# A nanobody on a Photobacterium carrier domain

The surface covered by this nanobody is built from short helices and the loops between them. It mixes nonpolar side chains with hydroxyl groups and several acidic residues, and it belongs to a carrier domain-containing protein from Photobacterium.

Target sequence: MKGSTMNKAEIINELCQYLETEVEDFCRETHLDTSFSRLGLDSMGHVQLSAILEKHTGQEIDPTLGFDYPTINSLINHLFSTAEEPANAL

Starting nanobody: QVQLQESGGGLVQPGGSLRLSCAASGSIPSDDLVGWYRQVPGKERELVATILGEDYRKFADSARGRFTISRGNAKNTVYLQMNNLKPEDTAVYYCWSIPGRSPPSRTWGQGTQVTVSS

Predicted structure:
């Protein structure tokens, strides 16, 4: 069983669980496209998002990634566009 | 608007050491992310090291164990100590900072060249 081969839903779930502890009134049904800055996430929050992504992907993740892809959905789309894009295009 | 200026680059033999300095025009708040990228011409820039506050340091796998990152006492300077340098470390090194508050706005300097060659 390969812990780094990824279930998109599992990564989203762990990011949401973290944000539920850090962001008052975070709602995983409505905030997947809300920016981290609008949610009030601070620098340590960004660091922790990158650590969660490293854990699930097995890749080195830049702790500033959430400033470039500033929502849960944009982070996920970025990470998975390099891994699964050819398989889904057809 | 904080301005950043790197210094300390140069030519060094393999196995040597360099200390890069990043001088800011003002104080860098402790809740700002600060760090170093490097770039080889024709390649994407690569994360080298990041520092946040007193407790967080992160290094690229290629740098781990050889490099350290620190803040100066005056809180307007960040250092990258590079030991056991290898030819693969040859690049332009950029200091950067990102405010800890919204909106995000990355600032970086003009870079300092590090060349590791015998």
């Amino acid at each position: 069983m390969k812990g780094s081969t990824m279930n998109k839903a599992e990564i989203i779930n762990e990011l949401c669980q973290y944000l539920e502890t850090e962001v008052e009134d975070f709602c995983r049904e409505t905030h997947l496209d809300t920016s981290f800055s609008r949610l009030g996430l601070d620098s340590m929050g960004h660091v922790q998002l990158s650590a969660i992504l490293e854990k699930h992907t097995g890749q080195e993740i830049d702790p500033t990634l959430g400033f470039d892809y500033p929502t849960i959905n944009s982070l996920i789309n970025h990470l998975f566009s390099t891994a699964e894009e050819p398989a889904n295009a057809l | 608007q904080v301005q950043l200026q790197e210094s300390g680059g140069g030519l060094v033999q393999p196995g040597g050491s360099l200390r890069l300095s990043c001088a800011a025009s003002g104080s860098i708040p402790s809740d700002d992310l600060v760090g170093w990228y490097r770039q080889v011409p024709g390649k994407e820039r690569e994360l080298v090291a990041t520092i946040l506050g007193e407790d967080y340091r992160k290094f690229a796998d290629s740098a781990r164990g050889r490099f350290t990152i620190s803040r100066g006492n005056a809180k307007n300077t960040v250092y990258l100590q590079m030991n056991n340098l290898k030819p693969e470390d040859t690049a332009v090194y950029y200091c950067w900072s990102i405010p800890g508050r919204s909106p995000p706005s990355r600032t970086w300097g003009q870079g300092t060249q590090v060349t590791v060659s015998s």

Numbering runs sequentially along each chain and follows no antibody scheme. The structures and the changes in binding described here are predictions, not measurements. Each mutant is made from the working design, the best so far, and replaces it only if predicted to bind better. All mutations are in the binder.

## Lys58→Asn

Lys58, in CDR2, forms a salt bridge with the target's Glu54 and rests against its Pro63. Given Lys58→Asn, the model expects greatly diminished binding. It cannot place this mutant with confidence, so there are no new contacts to read. Asparagine is short and neutral, and probably replaces neither lysine's charge nor its reach.

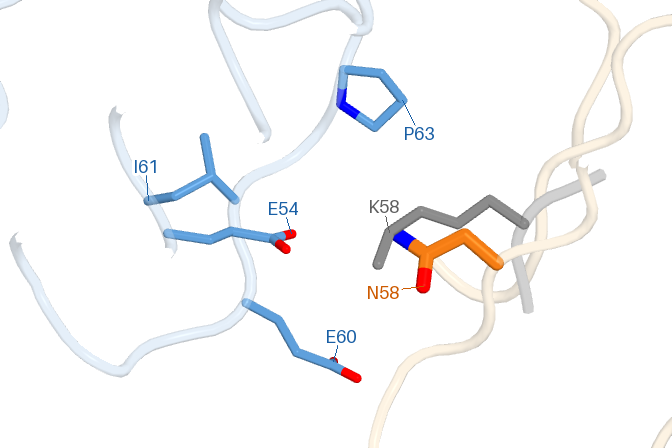
Lys58→Asn near the target's Glu54, Glu60, Ile61 and Pro63, with the old side chain gray, the new one orange and target residues blue. These views use one predicted model apiece and draw its polar contacts as dashes; the discussion ignores those that don't recur across predictions.

## Leu52→Val

Leu52, also in CDR2, lies against the target's Ser43 and Met44. According to the prediction, Leu52→Val makes the binder about equally good at holding the target. Valine keeps only the Met44 contact, suggesting that reaching Ser43 from here matters little.

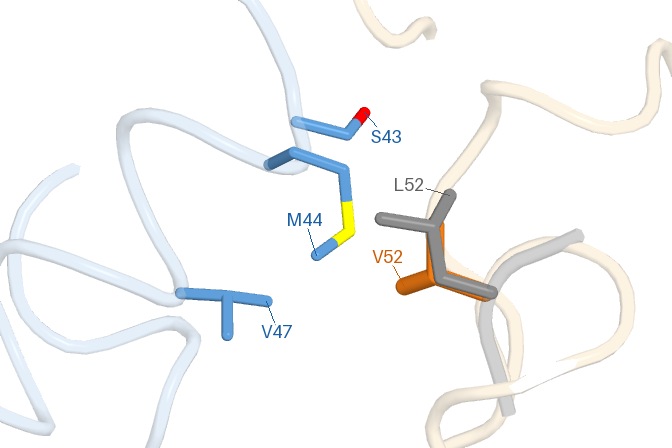
Leu52→Val beside the target's Ser43, Met44 and Val47.

## Leu33→Phe

Leu33, in CDR1, touches the target's Phe67. Engineered into the working design, Leu33→Phe tightens predicted binding and is carried forward. The ring meets the target's Ser43, His46, Val47, Pro63, Thr64 and Phe67, while the binder's Tyr56 gains contact with Pro63. A broad aromatic side chain seems to fill space that leucine leaves open, spanning two stretches of the target.

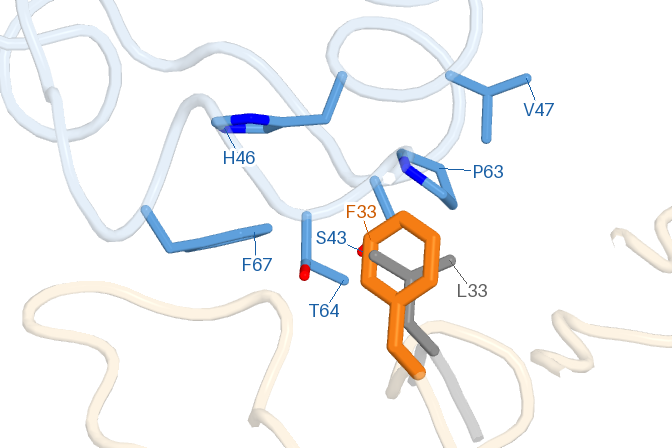
Leu33→Phe among the target's Ser43, His46, Val47, Pro63, Thr64 and Phe67.

## Arg106→Tyr

Arg106, in CDR3, hydrogen-bonds to the target's Thr64 and pairs with its charged Asp68. Carrying Arg106→Tyr, the mutant is expected to be a weaker binder than the working design. Tyrosine leans on the target's Phe67 and hydrogen-bonds to Asp68, but the salt bridge and Thr64 bond disappear, as does a bond from the binder's Tyr37 to the target's Asp62. A neutral ring is apparently a poor trade for that polar network.

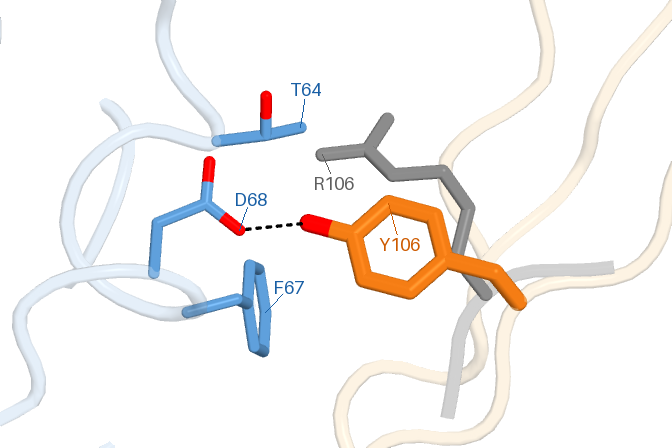
Arg106→Tyr with the target's Thr64, Phe67 and Asp68.

## Tyr56→Arg and Pro103→Ile

Tyr56, in CDR2, covers the target's Val47 and Pro63, while Pro103, in CDR3, grazes its Ser37. Given both mutations, the model expects sharply diminished binding. Arg56 contacts the target's Met44 and Val47 but leaves Pro63, and Ile103 finds no steady partner. The binder's Lys58 adds a salt bridge to the target's Glu60, without rescuing the mutant. Either a charge on a nonpolar patch or the loss of proline's stiffness could be responsible.

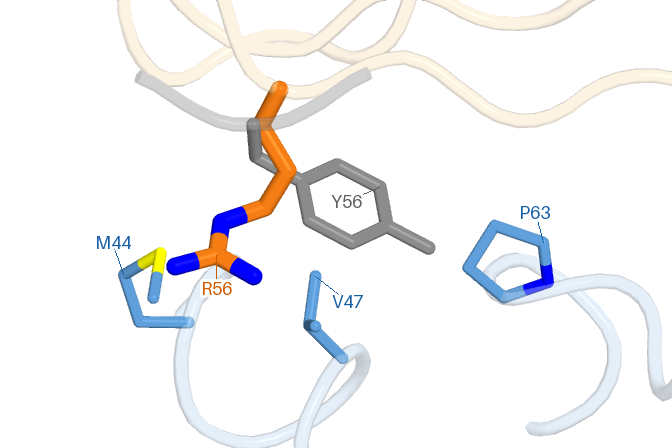
Tyr56→Arg with the target's Met44, Val47 and Pro63.

## Ser102→Thr

Ser102, in CDR3, hydrogen-bonds to the target's Ser37. According to the prediction, Ser102→Thr leaves the binder no better or worse at holding the target. Threonine makes the same bond, and its extra methyl group seems to add nothing.

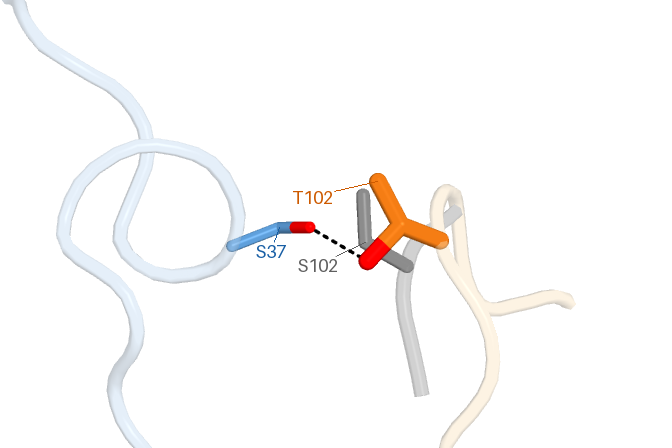
Ser102→Thr next to the target's Ser37.

## Gly100→Asn

Gly100, in CDR3, only brushes the target's Ser43. Introduced into the working design, Gly100→Asn tightens predicted binding, so it is kept. Asparagine settles against Ser43 and hydrogen-bonds to both its side chain and its backbone, and the binder's Pro104 now reaches the target's Ser37. The likely benefit is an amide that can donate and accept hydrogen bonds where glycine has no side chain.

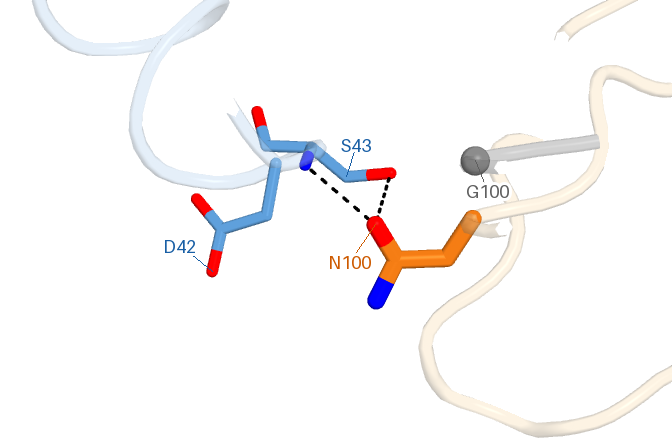
Gly100→Asn beside the target's Asp42 and Ser43.

## Lys58→Phe and Ile98→Thr

Lys58 engages the target's Glu54 and Pro63, and Ile98, in CDR3, sits against its Thr64 and Phe67. With both mutations, the nanobody is predicted to be a weaker binder than the working design. Phe58 spreads along the target from Glu60 to Pro63 but cannot pair with Glu54, and Thr98 retains only Phe67. Among other shifts, the binder's Arg64 gains a salt bridge to the target's Glu60, while its Asp61 loses a backbone bond there. Either mutation could account for the decline, and the new contacts evidently do not compensate.

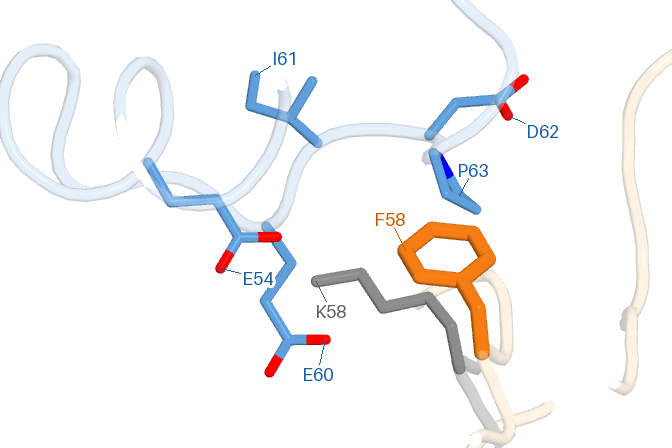
Lys58→Phe with the target's Glu54, Glu60, Ile61, Asp62 and Pro63.

## Ile98→Val

Here Ile98, which spans the target's Thr64 and Phe67, changes alone. Given Ile98→Val, the model expects diminished binding. Valine loses Thr64, the binder's Asn100 loses its bond to the target's Ser43 side chain, and the binder's Pro104 leaves the target's Ser37. In this version of CDR3, one carbon fewer may be enough to unsettle the loop.

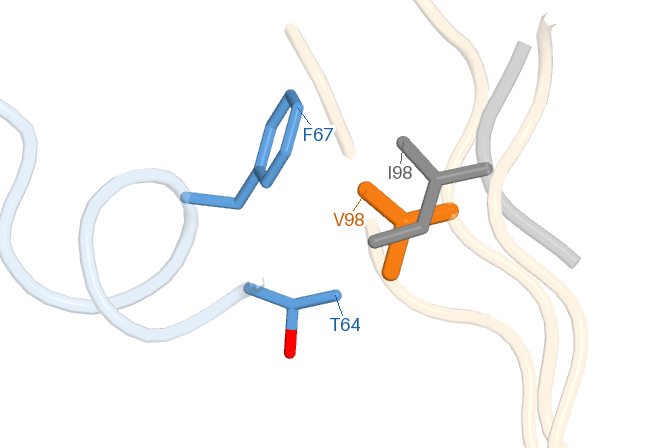
Ile98→Val against the target's Thr64 and Phe67.

## Phe59→Ile and Arg106→Gln

Phe59, in CDR2, skims the target's Glu60, while Arg106 bonds to its Thr64 and Asp68. According to the prediction, this pair makes the binder worse at holding the target. Ile59 stays marginal, and Gln106 hardly reaches Asp68. The binder's Lys58 and Asp61 gain contact with Glu60, but its Thr50 and Lys58 leave the target's Pro63, and its Tyr37 lets go of the target's Asp62. The echo of Arg106→Tyr points toward the lost arginine, though this pair cannot isolate it.

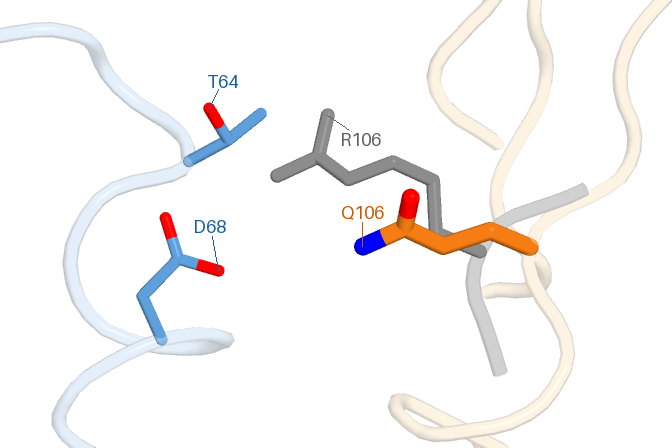
Arg106→Gln with the target's Thr64 and Asp68.

## Trp96→Met and Pro99→Gly

In CDR3, Trp96 presses on the target's Thr64, and Pro99 has no steady target contact. Engineered into the working design, the two mutations tighten predicted binding, and both are carried forward. Met96 only grazes Thr64 and Gly99 only grazes the target's Phe67, so their own contacts do not explain the gain.

Their neighbors rearrange, however. The binder's Asn100 trades its bonds with the target's Ser43 for one to the backbone of Leu41, and its Ser102 releases the target's Ser37. The binder's Asp31 gains a bond to the Ser43 backbone, despite approaching the like-charged target residue Asp42. A less bulky, more flexible loop may seat better, but neither mutation can take the credit alone.

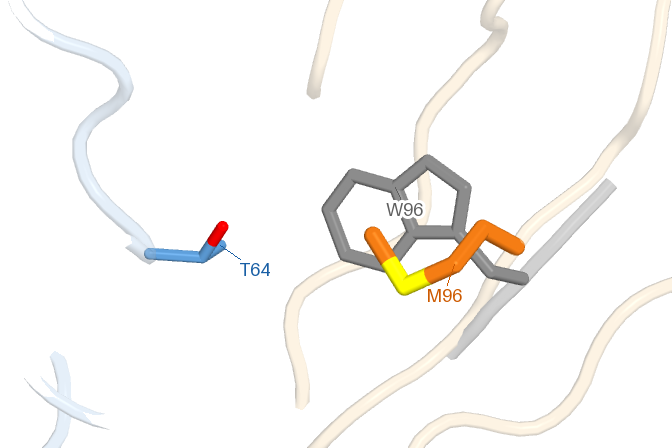
Trp96→Met near the target's Thr64.

## Ile98→Val alongside Met96 and Gly99

Ile98 still touches the target's Thr64 and Phe67 in the altered loop. Carrying Ile98→Val, the mutant is expected to bind much like the working design. This time valine keeps both contacts, perhaps because the loop can now adjust to a shorter side chain. The same mutation can fare differently once its neighbors change.

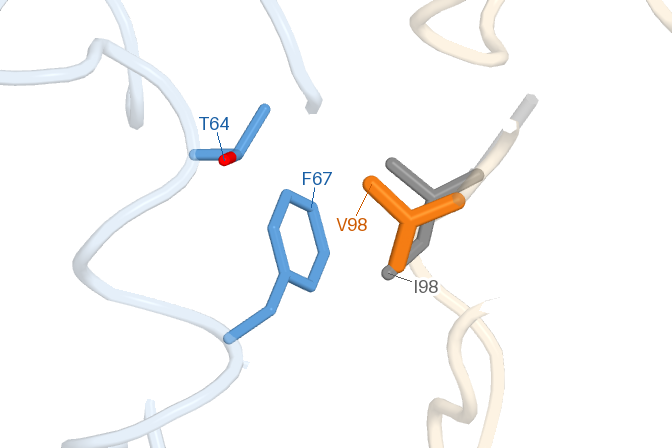
Ile98→Val with the target's Thr64 and Phe67.

## Tyr56→Gly and Arg106→Lys

Tyr56 lies over the target's Val47 and Pro63. Arg106 bonds to the side chain and backbone of the target's Thr64 and pairs with its Asp68. Given both mutations, the model expects greatly diminished binding. Gly56 makes no lasting contact, and Lys106 keeps the salt bridge but neither Thr64 bond. Both losses plausibly matter: glycine uncovers a nonpolar patch, and lysine lacks arginine's spread of hydrogen-bond donors.

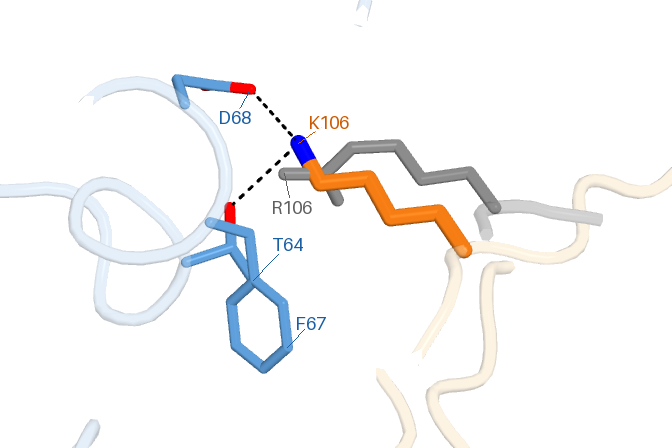
Arg106→Lys with the target's Thr64, Phe67 and Asp68.

## Pro104→Gly

Pro104, in CDR3, rests on the target's Phe67. According to the prediction, Pro104→Gly makes little difference to how well the binder holds the target. Glycine forms a backbone-to-backbone hydrogen bond with Phe67, which may offset the lost packing.

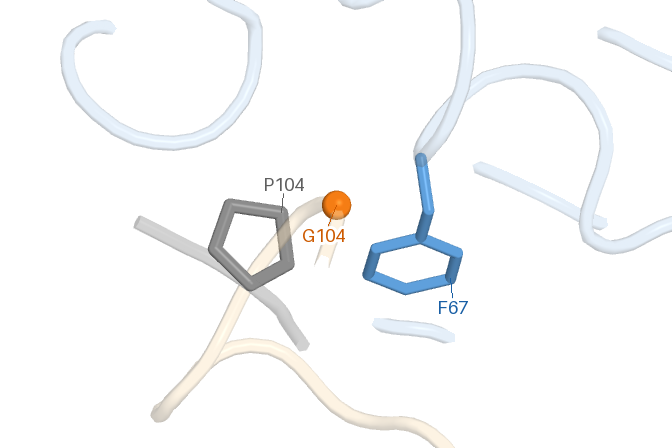
Pro104→Gly beside the target's Phe67.

## Phe59→Val

Phe59 has only a glancing contact with the target's Glu60. Placed in the working design, Phe59→Val preserves predicted binding. Valine is just as peripheral, although the binder's Lys58 gains packing and a salt bridge with Glu60. This tolerance strengthens the suspicion that Arg106→Gln caused the earlier pair's decline.

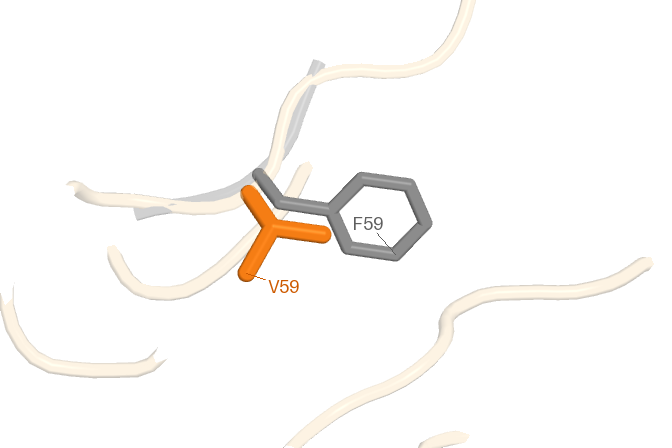
Phe59→Val, with no target residue close enough to be drawn.

## Asp55→Ser

Asp55, in CDR2, has no steady partner on the target. Carrying Asp55→Ser, the mutant is expected to bind about as well as the working design. Serine finds no partner either, so this charge probably lies too far away to matter.

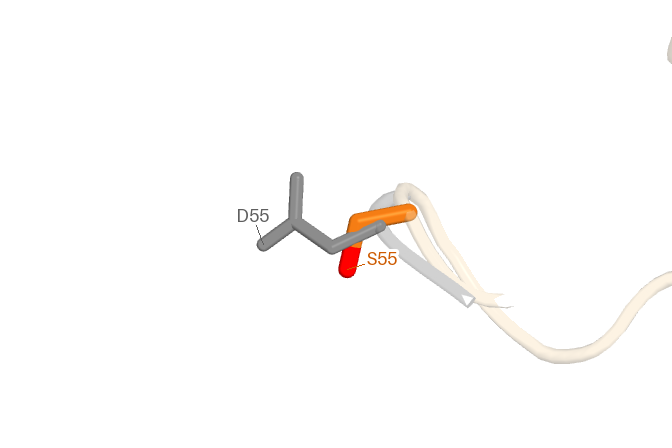
Asp55→Ser, with no target residue near enough to show.

## Asp31→Gly and Phe33→Leu

In CDR1, Asp31 hydrogen-bonds with the target's Ser43 and sits near its Asp42, while Phe33 fills the space between the target's Ser43 and Phe67. Given both mutations, the model expects diminished binding. Gly31 escapes the like charge but keeps only its own backbone's bond to Ser43. Leu33 touches just Ser43, and the binder's Tyr56 loses the target's Pro63. This fits the earlier gain from Leu33→Phe, although Gly31 may contribute too.

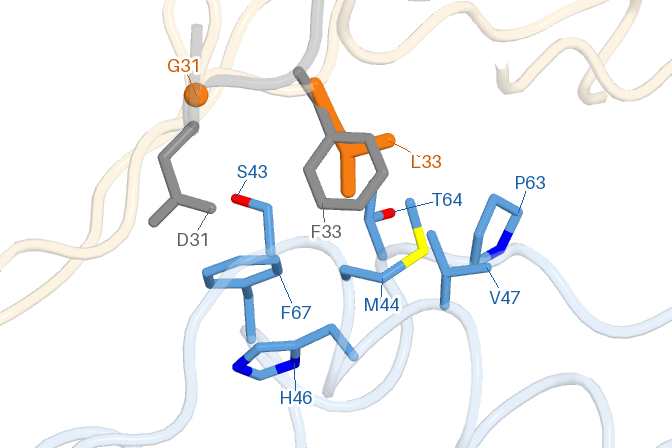
Phe33→Leu and Asp31→Gly with the target's Ser43, Met44, His46, Val47, Pro63, Thr64 and Phe67.

## Asn100→Arg

Asn100 hydrogen-bonds to the backbone of the target's Leu41. According to the prediction, Asn100→Arg makes the binder worse at holding the target. Arginine lies against the target's Asp42 without forming a salt bridge. The Leu41 bond is lost, along with the bond from the binder's Asp31 to the target's Ser43 backbone, though Pro104 regains the target's Ser37. A compact amide seems to suit this spot better than a long, positive side chain.

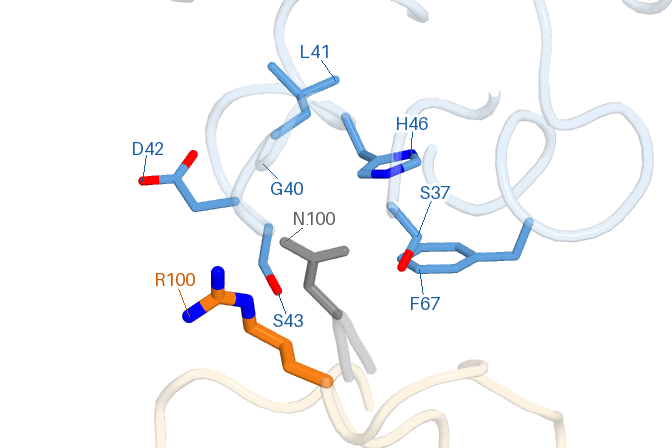
Asn100→Arg among the target's Ser37, Gly40, Leu41, Asp42, Ser43, His46 and Phe67.

## Ile98→Val and Pro104→Gly

Ile98 contacts the target's Thr64 and Phe67, and Pro104 also meets Phe67. Engineered together into the working design, the mutations preserve predicted binding. Val98 keeps both partners, while Gly104 only brushes Phe67. Each is tolerated alone in this loop, and their combination suggests that position 104 contributes little.

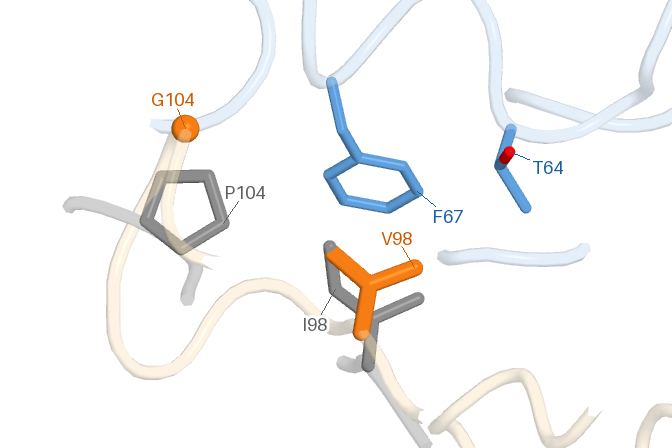
Ile98→Val and Pro104→Gly with the target's Thr64 and Phe67.

## What this target wants from a binder

The best design carries Leu33→Phe, Gly100→Asn, Trp96→Met and Pro99→Gly. Its interface is modelled with confidence, and its predicted binding is far better than that of the starting nanobody.

Final design: QVQLQESGGGLVQPGGSLRLSCAASGSIPSDDFVGWYRQVPGKERELVATILGEDYRKFADSARGRFTISRGNAKNTVYLQMNNLKPEDTAVYYCMSIGNRSPPSRTWGQGTQVTVSS

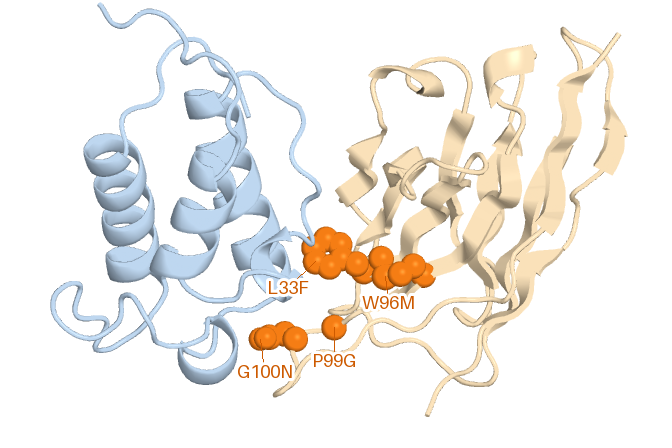
The final complex, with the target pale blue, the binder pale orange and the side chains that differ from the start as orange spheres.

The predictions favor aromatic cover over the target's Val47, Pro63 and Phe67. The binder's Phe33 has the clearest support. Tyr56 looks important too, although it is only ever replaced alongside another mutation.

Around that center, they favor the binder's Lys58 facing the target's Glu54, and its Arg106 joining the target's Thr64 and Asp68. A small polar amide suits binder position 100, near the target's Leu41 and Ser43. Met96 and Gly99 are favored as a pair, and with them either isoleucine or valine serves at position 98. Binder positions 52, 55, 59, 102 and 104 each tolerate a substitution without gaining from it.

The changes to avoid, by these predictions, are removing either ring, neutralizing Lys58 or Arg106, and putting arginine at position 100 merely because the target's Asp42 is nearby.